# Fitting a minibinder to leucine-responsive regulatory protein

How does a small helical protein grip a surface that mixes charged, greasy and hydrogen-bonding groups? This site on leucine-responsive regulatory protein sets an acidic helix beside strands and loops, with hydrophobic side chains among them. A binder must cover nonpolar surface while compensating any polar group that loses its water.

The target sequence: MEQLDRFDRDILDIVQRDCQLKAETIAEQVGLSVSAVQRRLKRLREDGIIRAEVAVVDRKATGTSMVFIVGMEIERDNYDALAKFRLWAEKQDHIQQVYYVTGAVDLIAIITARDVEHYDDIAALIMKENPQIRRMHTNVVLRDVKLGLFVPLNAGDHSDGKA

The starting binder, 87 residues long: GLEERKARARRQKRRILRKAERLMEEVGVEENPRIYKLLGEVANQALDIRVDGEEEIEEVERLLDEAEARLEAIERMARRFLRRSGR

Here is the predicted structure of the unmutated complex.
């Protein structure tokens, strides 16, 4: 298992902001040769550290304009319940994200839909196909305030070396 | 019967949801975030009412009536806002 060094972290910080930058540009910013950047990017992709390089789409431009944040309660003492839901949910494009959480609910899901009625249909399908879910608690998203998947890798540690 | 009452409840729920969303679109979150949020809350209230869930049909009917009455009150607020805004 290879650990990320400082250059890997700097490269990841850059490509998380713009993955279309050329290796030459990245190399100038991090202080490596172009070939070293290319080798590191190849390794980071092959090792799965860079999991995907995808376009982020504006939902409103596509007609899928609504988002719902949904808490779900699962039957206690059913250790298979989470695994069954995960396998089913992986096939559902409208279920964008699911988290197993602490607190008052067991799962939090981010669900996209064309409109409120479409979401209601999705919610009905979730309950029908997943009897281990006892209750759903919906929050209608009123506006997107901040969206992103950025992972901070340099919480000031390179700059901290100077301070 | 039960199935007829459930069918009527589903239609009522769909009506509430469609109207709330239409009013949200007309009002706009930037133009009047307060009324927009009230409409979203009614939509959320209706979404959480499960006609085919564990609740008794009498409770489902009561909750839907409550949501619909709330929507009607908010609609009056929304219509006044839209008139003052020059539609």
């Amino acid at each position: 298992m290879e650990q990320l060094d400082r250059f890997d972290r700097d490269i990841l910080d850059i490509v998380q902001r713009d993955c279309q930058l050329k290796a030459e540009t990245i190399a100038e910013q991090v202080g490596l040769s172009v070939s070293a950047v290319q080798r590191r990017l190849k390794r980071l992709r092959e090792d799965g550290i860079i999991r995907a390089e995808v376009a982020v789409v504006d939902r409103k431009a596509t007609g899928t304009s609504m988002v719902f944040i949904v808490g779900m309660e699962i039957e206690r003492d059913n250790y298979d319940a989470l695994a069954k839901f995960r396998l089913w949910a992986e096939k559902q494009d409208h279920i964008q994200q699911v988290y197993y959480v602490t607190g008052a609910v067991d799962l939090i899901a981010i669900i996209t839909a064309r409109d409120v009625e479409h979401y209601d249909d999705i919610a009905a399908l979730i309950m029908k196909e997943n009897p281990q879910i006892r209750r759903m608690h919906t929050n209608v998203v009123l506006r997107d305030v901040k969206l992103g998947l950025f992972v901070p890798l340099n919480a000031g540690d390179h700059s901290d070396g100077k301070a | 019967g039960l199935e007829e009452r459930k069918a009527r409840a589903r239609r009522q729920k769909r009506r509430i949801l469609r109207k709330a969303e239409r009013l949200m679109e007309e009002v706009g979150v930037e133009e009047n975030p307060r009324i927009y949020k009230l409409l979203g809350e009614v939509a959320n209230q209706a979404l959480d009412i499960r006609v085919d869930g564990e609740e008794e049909i009498e409770e489902v009917e009561r909750l839907l009536d409550e949501a619909e009455a709330r929507l009607e009150a908010i609609e009056r607020m929304a219509r006044r806002f839209l008139r003052r805004s020059g539609r």

All structures and effects on binding here are computed predictions, presumably reasonable but not measured. Each mutant is made from, and compared with, the best design so far, called the template.

## 1. Positions 48 and 50

Does binding survive tyrosine in place of the binder's Asp48, together with asparagine in place of Arg50?

Result: No, it is predicted to weaken. In the template, Asp48 hydrogen-bonds to target Thr138 and rests against His137, while Arg50 forms a salt bridge with target Asp120. The mutant cannot be placed reliably on the target. Lost polar contacts may be responsible, but neither edit can be singled out.

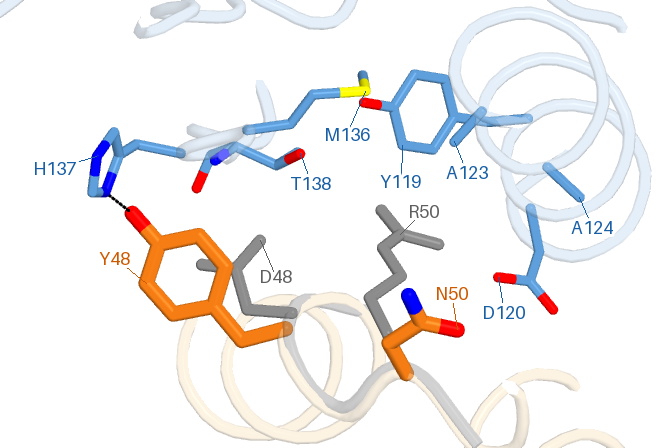
Tyrosine replacing Asp48 and asparagine replacing Arg50 near target Asp120, His137 and Thr138, with old side chains gray, new ones orange and target residues blue. These views use one predicted model apiece and draw its polar contacts as dashes; only those that persist from model to model count as bonds in the text.

## 2. Positions 17 and 30

Is binding preserved with tyrosine in place of Leu17 and glutamine in place of Glu30?

Result: No, predicted binding is reduced. Leu17, on the binder's first helix, lies against target Val116 and Asp120, and Glu30, in a loop, pairs with target Arg143. The mutant's position is uncertain. The ring may crowd its neighbors, or the neutral amide may be a poorer partner for arginine.

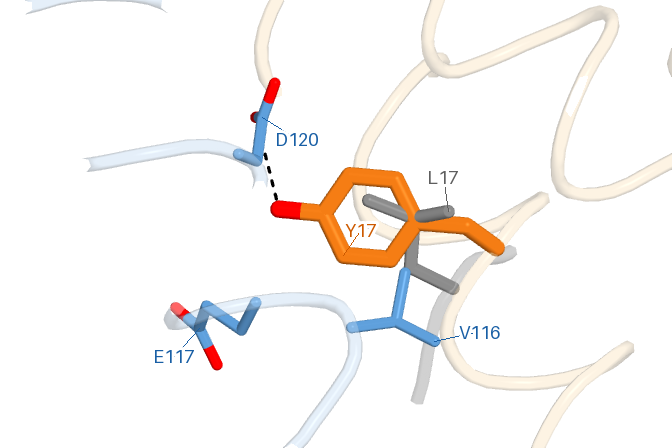
Tyrosine in place of Leu17, beside target Val116, Glu117 and Asp120.

## 3. Position 50

Say lysine stands in place of Arg50. Gain, loss, or no real change in binding?

Result: A predicted loss. Lysine keeps the positive charge that arginine presents to target Asp120, yet no dependable bound arrangement emerges. Charge alone evidently does not decide what suits this loop position, and the contacts leave the loss unexplained.

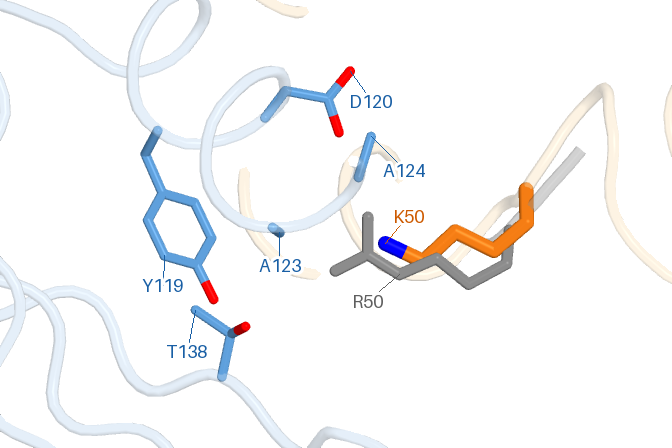
Lysine in place of Arg50, near target Asp120, Ala123 and Ala124.

## 4. Positions 17 and 48

How do lysine in place of Leu17 and asparagine in place of Asp48 change binding?

Result: They erode modelled binding. The new contacts are unresolved. Lysine puts a charge where leucine covers target Val116, and asparagine swaps a hydrogen-bond acceptor for a donor near target Thr138. Either could be costly.

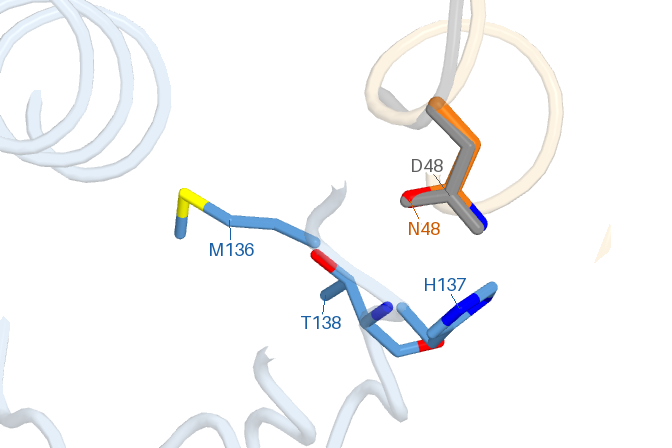
Asparagine in place of Asp48, overlaid on the template's pose beside target Met136, His137 and Thr138.

## 5. Position 29

Does binding survive leucine in place of Val29 intact?

Result: Yes, and it is predicted to improve. Both side chains lean on target Arg143 from a binder loop. Arginine has a hydrocarbon stem beneath its charged tip, and the longer leucine may fit against it more closely. Leu29 joins the template.

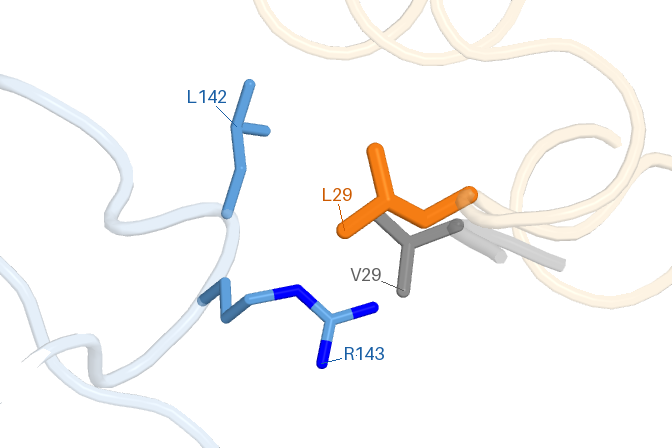
Leucine in place of Val29, next to target Leu142 and Arg143.

## 6. Position 21

Is binding preserved with glutamine in place of Glu21?

Result: Preserved and improved, by prediction. Glu21 touches target Asp115 and Val116 and hydrogen-bonds to the Val116 backbone, but its negative charge sits close to that of Asp115. Glutamine keeps these contacts with a neutral group of similar shape, which probably relieves the repulsion. Although binder Leu47 loses touch with target Val116, Gln21 is carried forward.

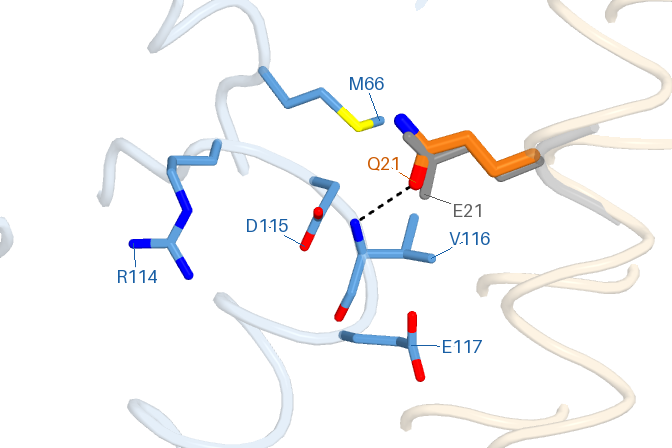
Glutamine in place of Glu21, near target Met66, Asp115 and Val116.

## 7. Position 48

Say serine stands in place of Asp48. Gain, loss, or no real change?

Result: A loss in computed binding. Aspartate hydrogen-bonds to both backbone and side chain of target Thr138, whereas serine, perhaps too short, makes no lasting contact. Binder Asn44 also loses its packing against target Thr138 and its hydrogen bond to the Asn139 backbone. Binder Leu47 regains target Val116, apparently too little to compensate.

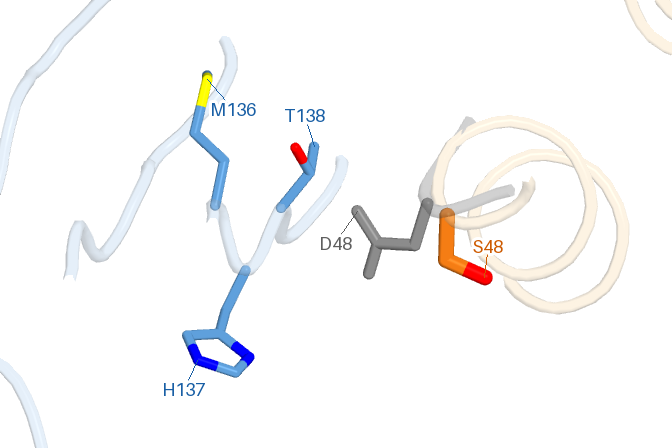
Serine in place of Asp48, beside target Met136, His137 and Thr138.

## 8. Positions 17 and 44

What do aspartate in place of Leu17 and glutamine in place of Asn44 do to binding?

Result: They sharply erode predicted binding. In the template, Asn44 hydrogen-bonds to the target backbone from Thr138 to Val140, and Leu17 adjoins target Asp120. With no trustworthy complex, the causes are conjecture: the new aspartate may repel Asp120, and the longer glutamine may misalign with the strand.

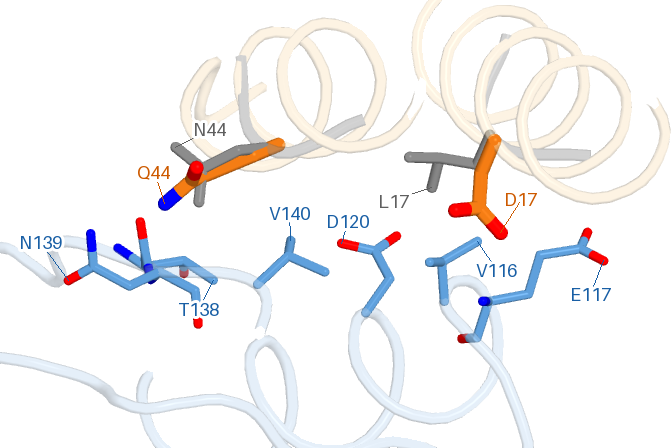
Aspartate replacing Leu17 and glutamine replacing Asn44, overlaid on the template's pose near target Val116, Asp120, Thr138 and Val140.

## 9. Position 50

Does binding survive methionine in place of Arg50?

Result: Yes, it is predicted to stay essentially intact. The salt bridge to target Asp120 goes, but methionine settles against target Met127, and binder Arg14 gains packing against target Glu117. These contacts may offset the loss, so this bridge seems replaceable. The template keeps Arg50.

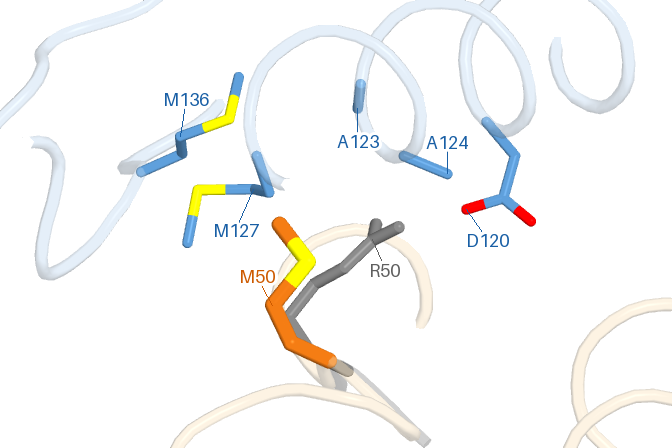
Methionine in place of Arg50, near target Asp120, Ala123 and Met127.

## 10. Positions 17 and 21

Is binding preserved with tyrosine in place of Leu17 and asparagine in place of Gln21?

Result: No, modelled binding is greatly reduced. Both original residues touch target Val116, and the mutant finds no convincing fit. Asparagine may fall short of the backbone that glutamine reaches. Tyrosine again accompanies a loss, though it is never tested alone.

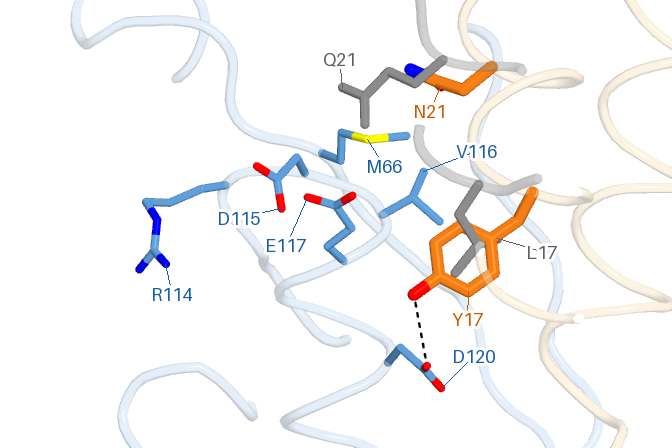
Tyrosine replacing Leu17 and asparagine replacing Gln21, around target Asp115, Val116 and Asp120.

## 11. Position 48

Say phenylalanine stands in place of Asp48. Gain, loss, or no real change?

Result: A large predicted loss. How this mutant would sit is unclear, but its ring cannot supply aspartate's hydrogen bonds to target Thr138. Together with the serine mutant, this suggests that the position needs a polar group of suitable reach.

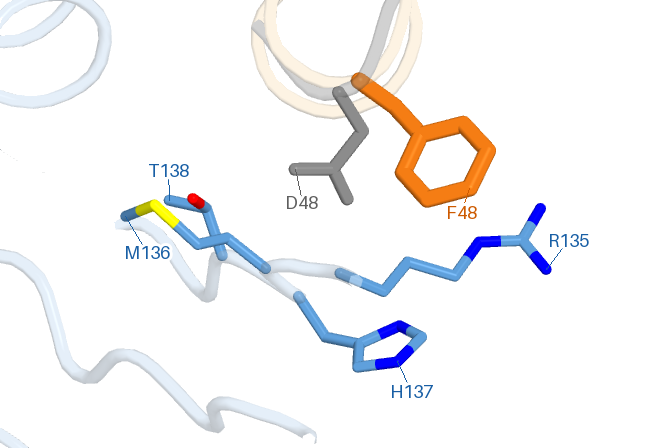
Phenylalanine in place of Asp48, beside target Met136, His137 and Thr138.

## 12. Position 47

How does lysine in place of Leu47 change binding?

Result: It severely erodes computed binding. Leu47, on the binder's second helix, nestles against target Phe68, Tyr119 and Asp120. The lysine mutant has no reliable placement. Burying a charge beside those aromatic rings probably costs more than pairing with Asp120 could repay.

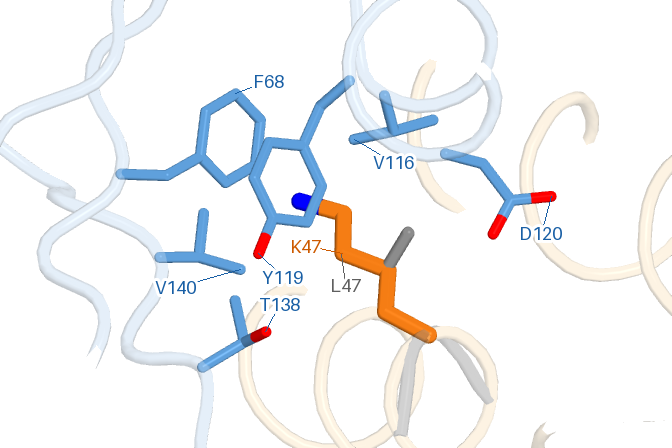
Lysine in place of Leu47, overlaid on the template's pose among target Phe68, Tyr119 and Asp120.

## 13. Positions 21 and 29

Does binding survive tryptophan in place of Gln21 and isoleucine in place of Leu29 intact?

Result: No, it is expected to weaken. Tryptophan still meets target Asp115 and Val116 and adds Met66, but loses the hydrogen bond to the Val116 backbone. Isoleucine, branched closer to its own backbone, only grazes target Leu142 and Arg143. The missing bond, the looser packing or both may be responsible.

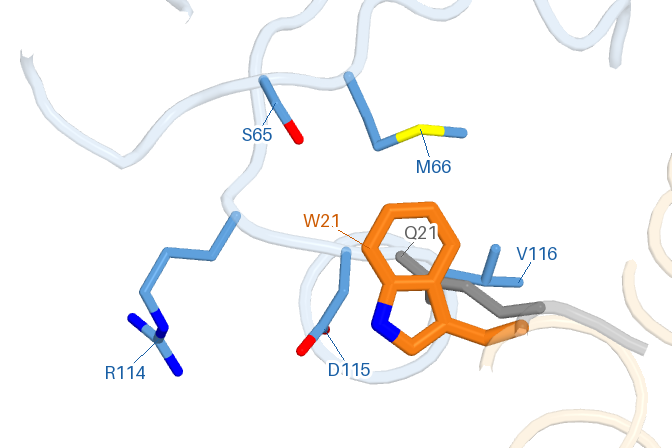
Tryptophan in place of Gln21, near target Met66, Asp115 and Val116.

## 14. Positions 43 and 47

Is binding preserved with isoleucine in place of Ala43 and alanine in place of Leu47?

Result: Preserved and greatly improved, according to the prediction. Ala43 has no consistent contact, whereas isoleucine reaches target Val116. One helical turn along, Ala47 gives up leucine's contacts with target Phe68, Tyr119 and Asp120 and sits against Thr138.

Elsewhere, binder Arg14 gains packing and a salt bridge with target Asp120, and Gln21 reaches target Met66. Binder Asn44 loses its hydrogen bonds to the target backbone at Thr138 and Asn139, and its packing against Val140. Moving bulk along the helix may let the binder seat itself better, though neither edit can be credited alone. Both enter the template.

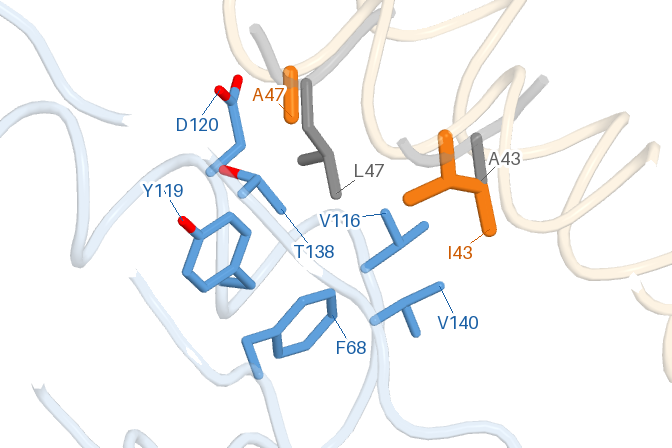
Isoleucine replacing Ala43 and alanine replacing Leu47, facing target Phe68, Val116, Tyr119 and Thr138.

## 15. Position 13

Say tyrosine stands in place of Lys13. Gain, loss, or no real change?

Result: A large loss in predicted binding. Lysine forms a salt bridge with target Asp120, while tyrosine touches and hydrogen-bonds to it without balancing its charge. Binder Arg14 also loses its packing there, although Arg50 gains contact with target Met127. A neutral hydroxyl seems a poor substitute for the cation, and Lys13 stays.

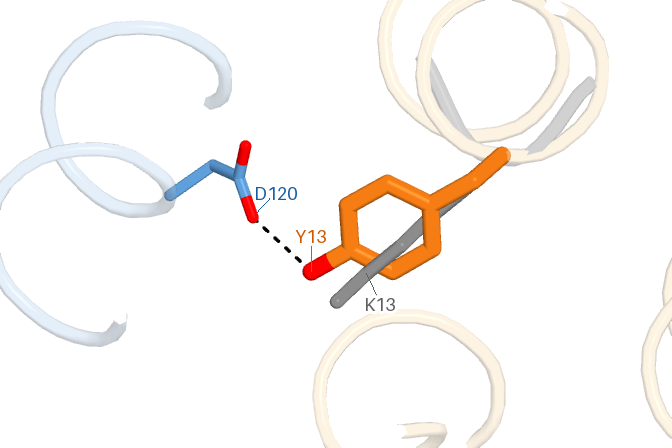
Tyrosine in place of Lys13, beside target Asp120.

## Which design comes out best?

Mutant 14 does, with predicted binding far better than at the start. It carries leucine in place of Val29, glutamine in place of Glu21, isoleucine in place of Ala43 and alanine in place of Leu47, and its interface is modelled with confidence.

Its sequence: GLEERKARARRQKRRILRKAQRLMEEVGLEENPRIYKLLGEVINQAADIRVDGEEEIEEVERLLDEAEARLEAIERMARRFLRRSGR

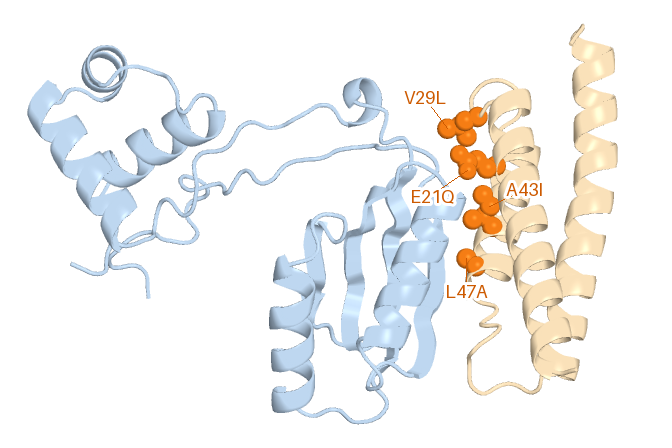
The whole final complex, with the target pale blue, the binder pale orange and side chains that differ from the start as orange spheres.

## What does this target want from a binder?

The predictions favor positive charges facing the target's acidic helix. Binder Lys13 pairs with target Asp120, Arg14 with Asp120 and Asp121, and Arg18 with Glu117, though only Lys13 is tested directly. Around target Val116, they favor aliphatic side chains at binder positions 17 and 43, with Ile43 accompanied by a small residue at 47. Neutral glutamine suits position 21, reaching the Val116 backbone without repelling target Asp115.

Along the target strand, the favored design keeps Asp48 hydrogen-bonded to target Thr138 and Asn44 to the backbone of target Val140. At the adjoining loop, binder Leu29 and Glu30 offer target Arg143 packing and an opposite charge, while binder Tyr36 and Lys37 cover target Leu142. Position 50 accepts arginine or methionine.

The predictions argue against an acid at binder position 21, lysine at 47 or 50, tyrosine at 13, and serine or phenylalanine at 48. Charged or aromatic replacements for Leu17 also look unfavorable, although that evidence comes only from paired edits.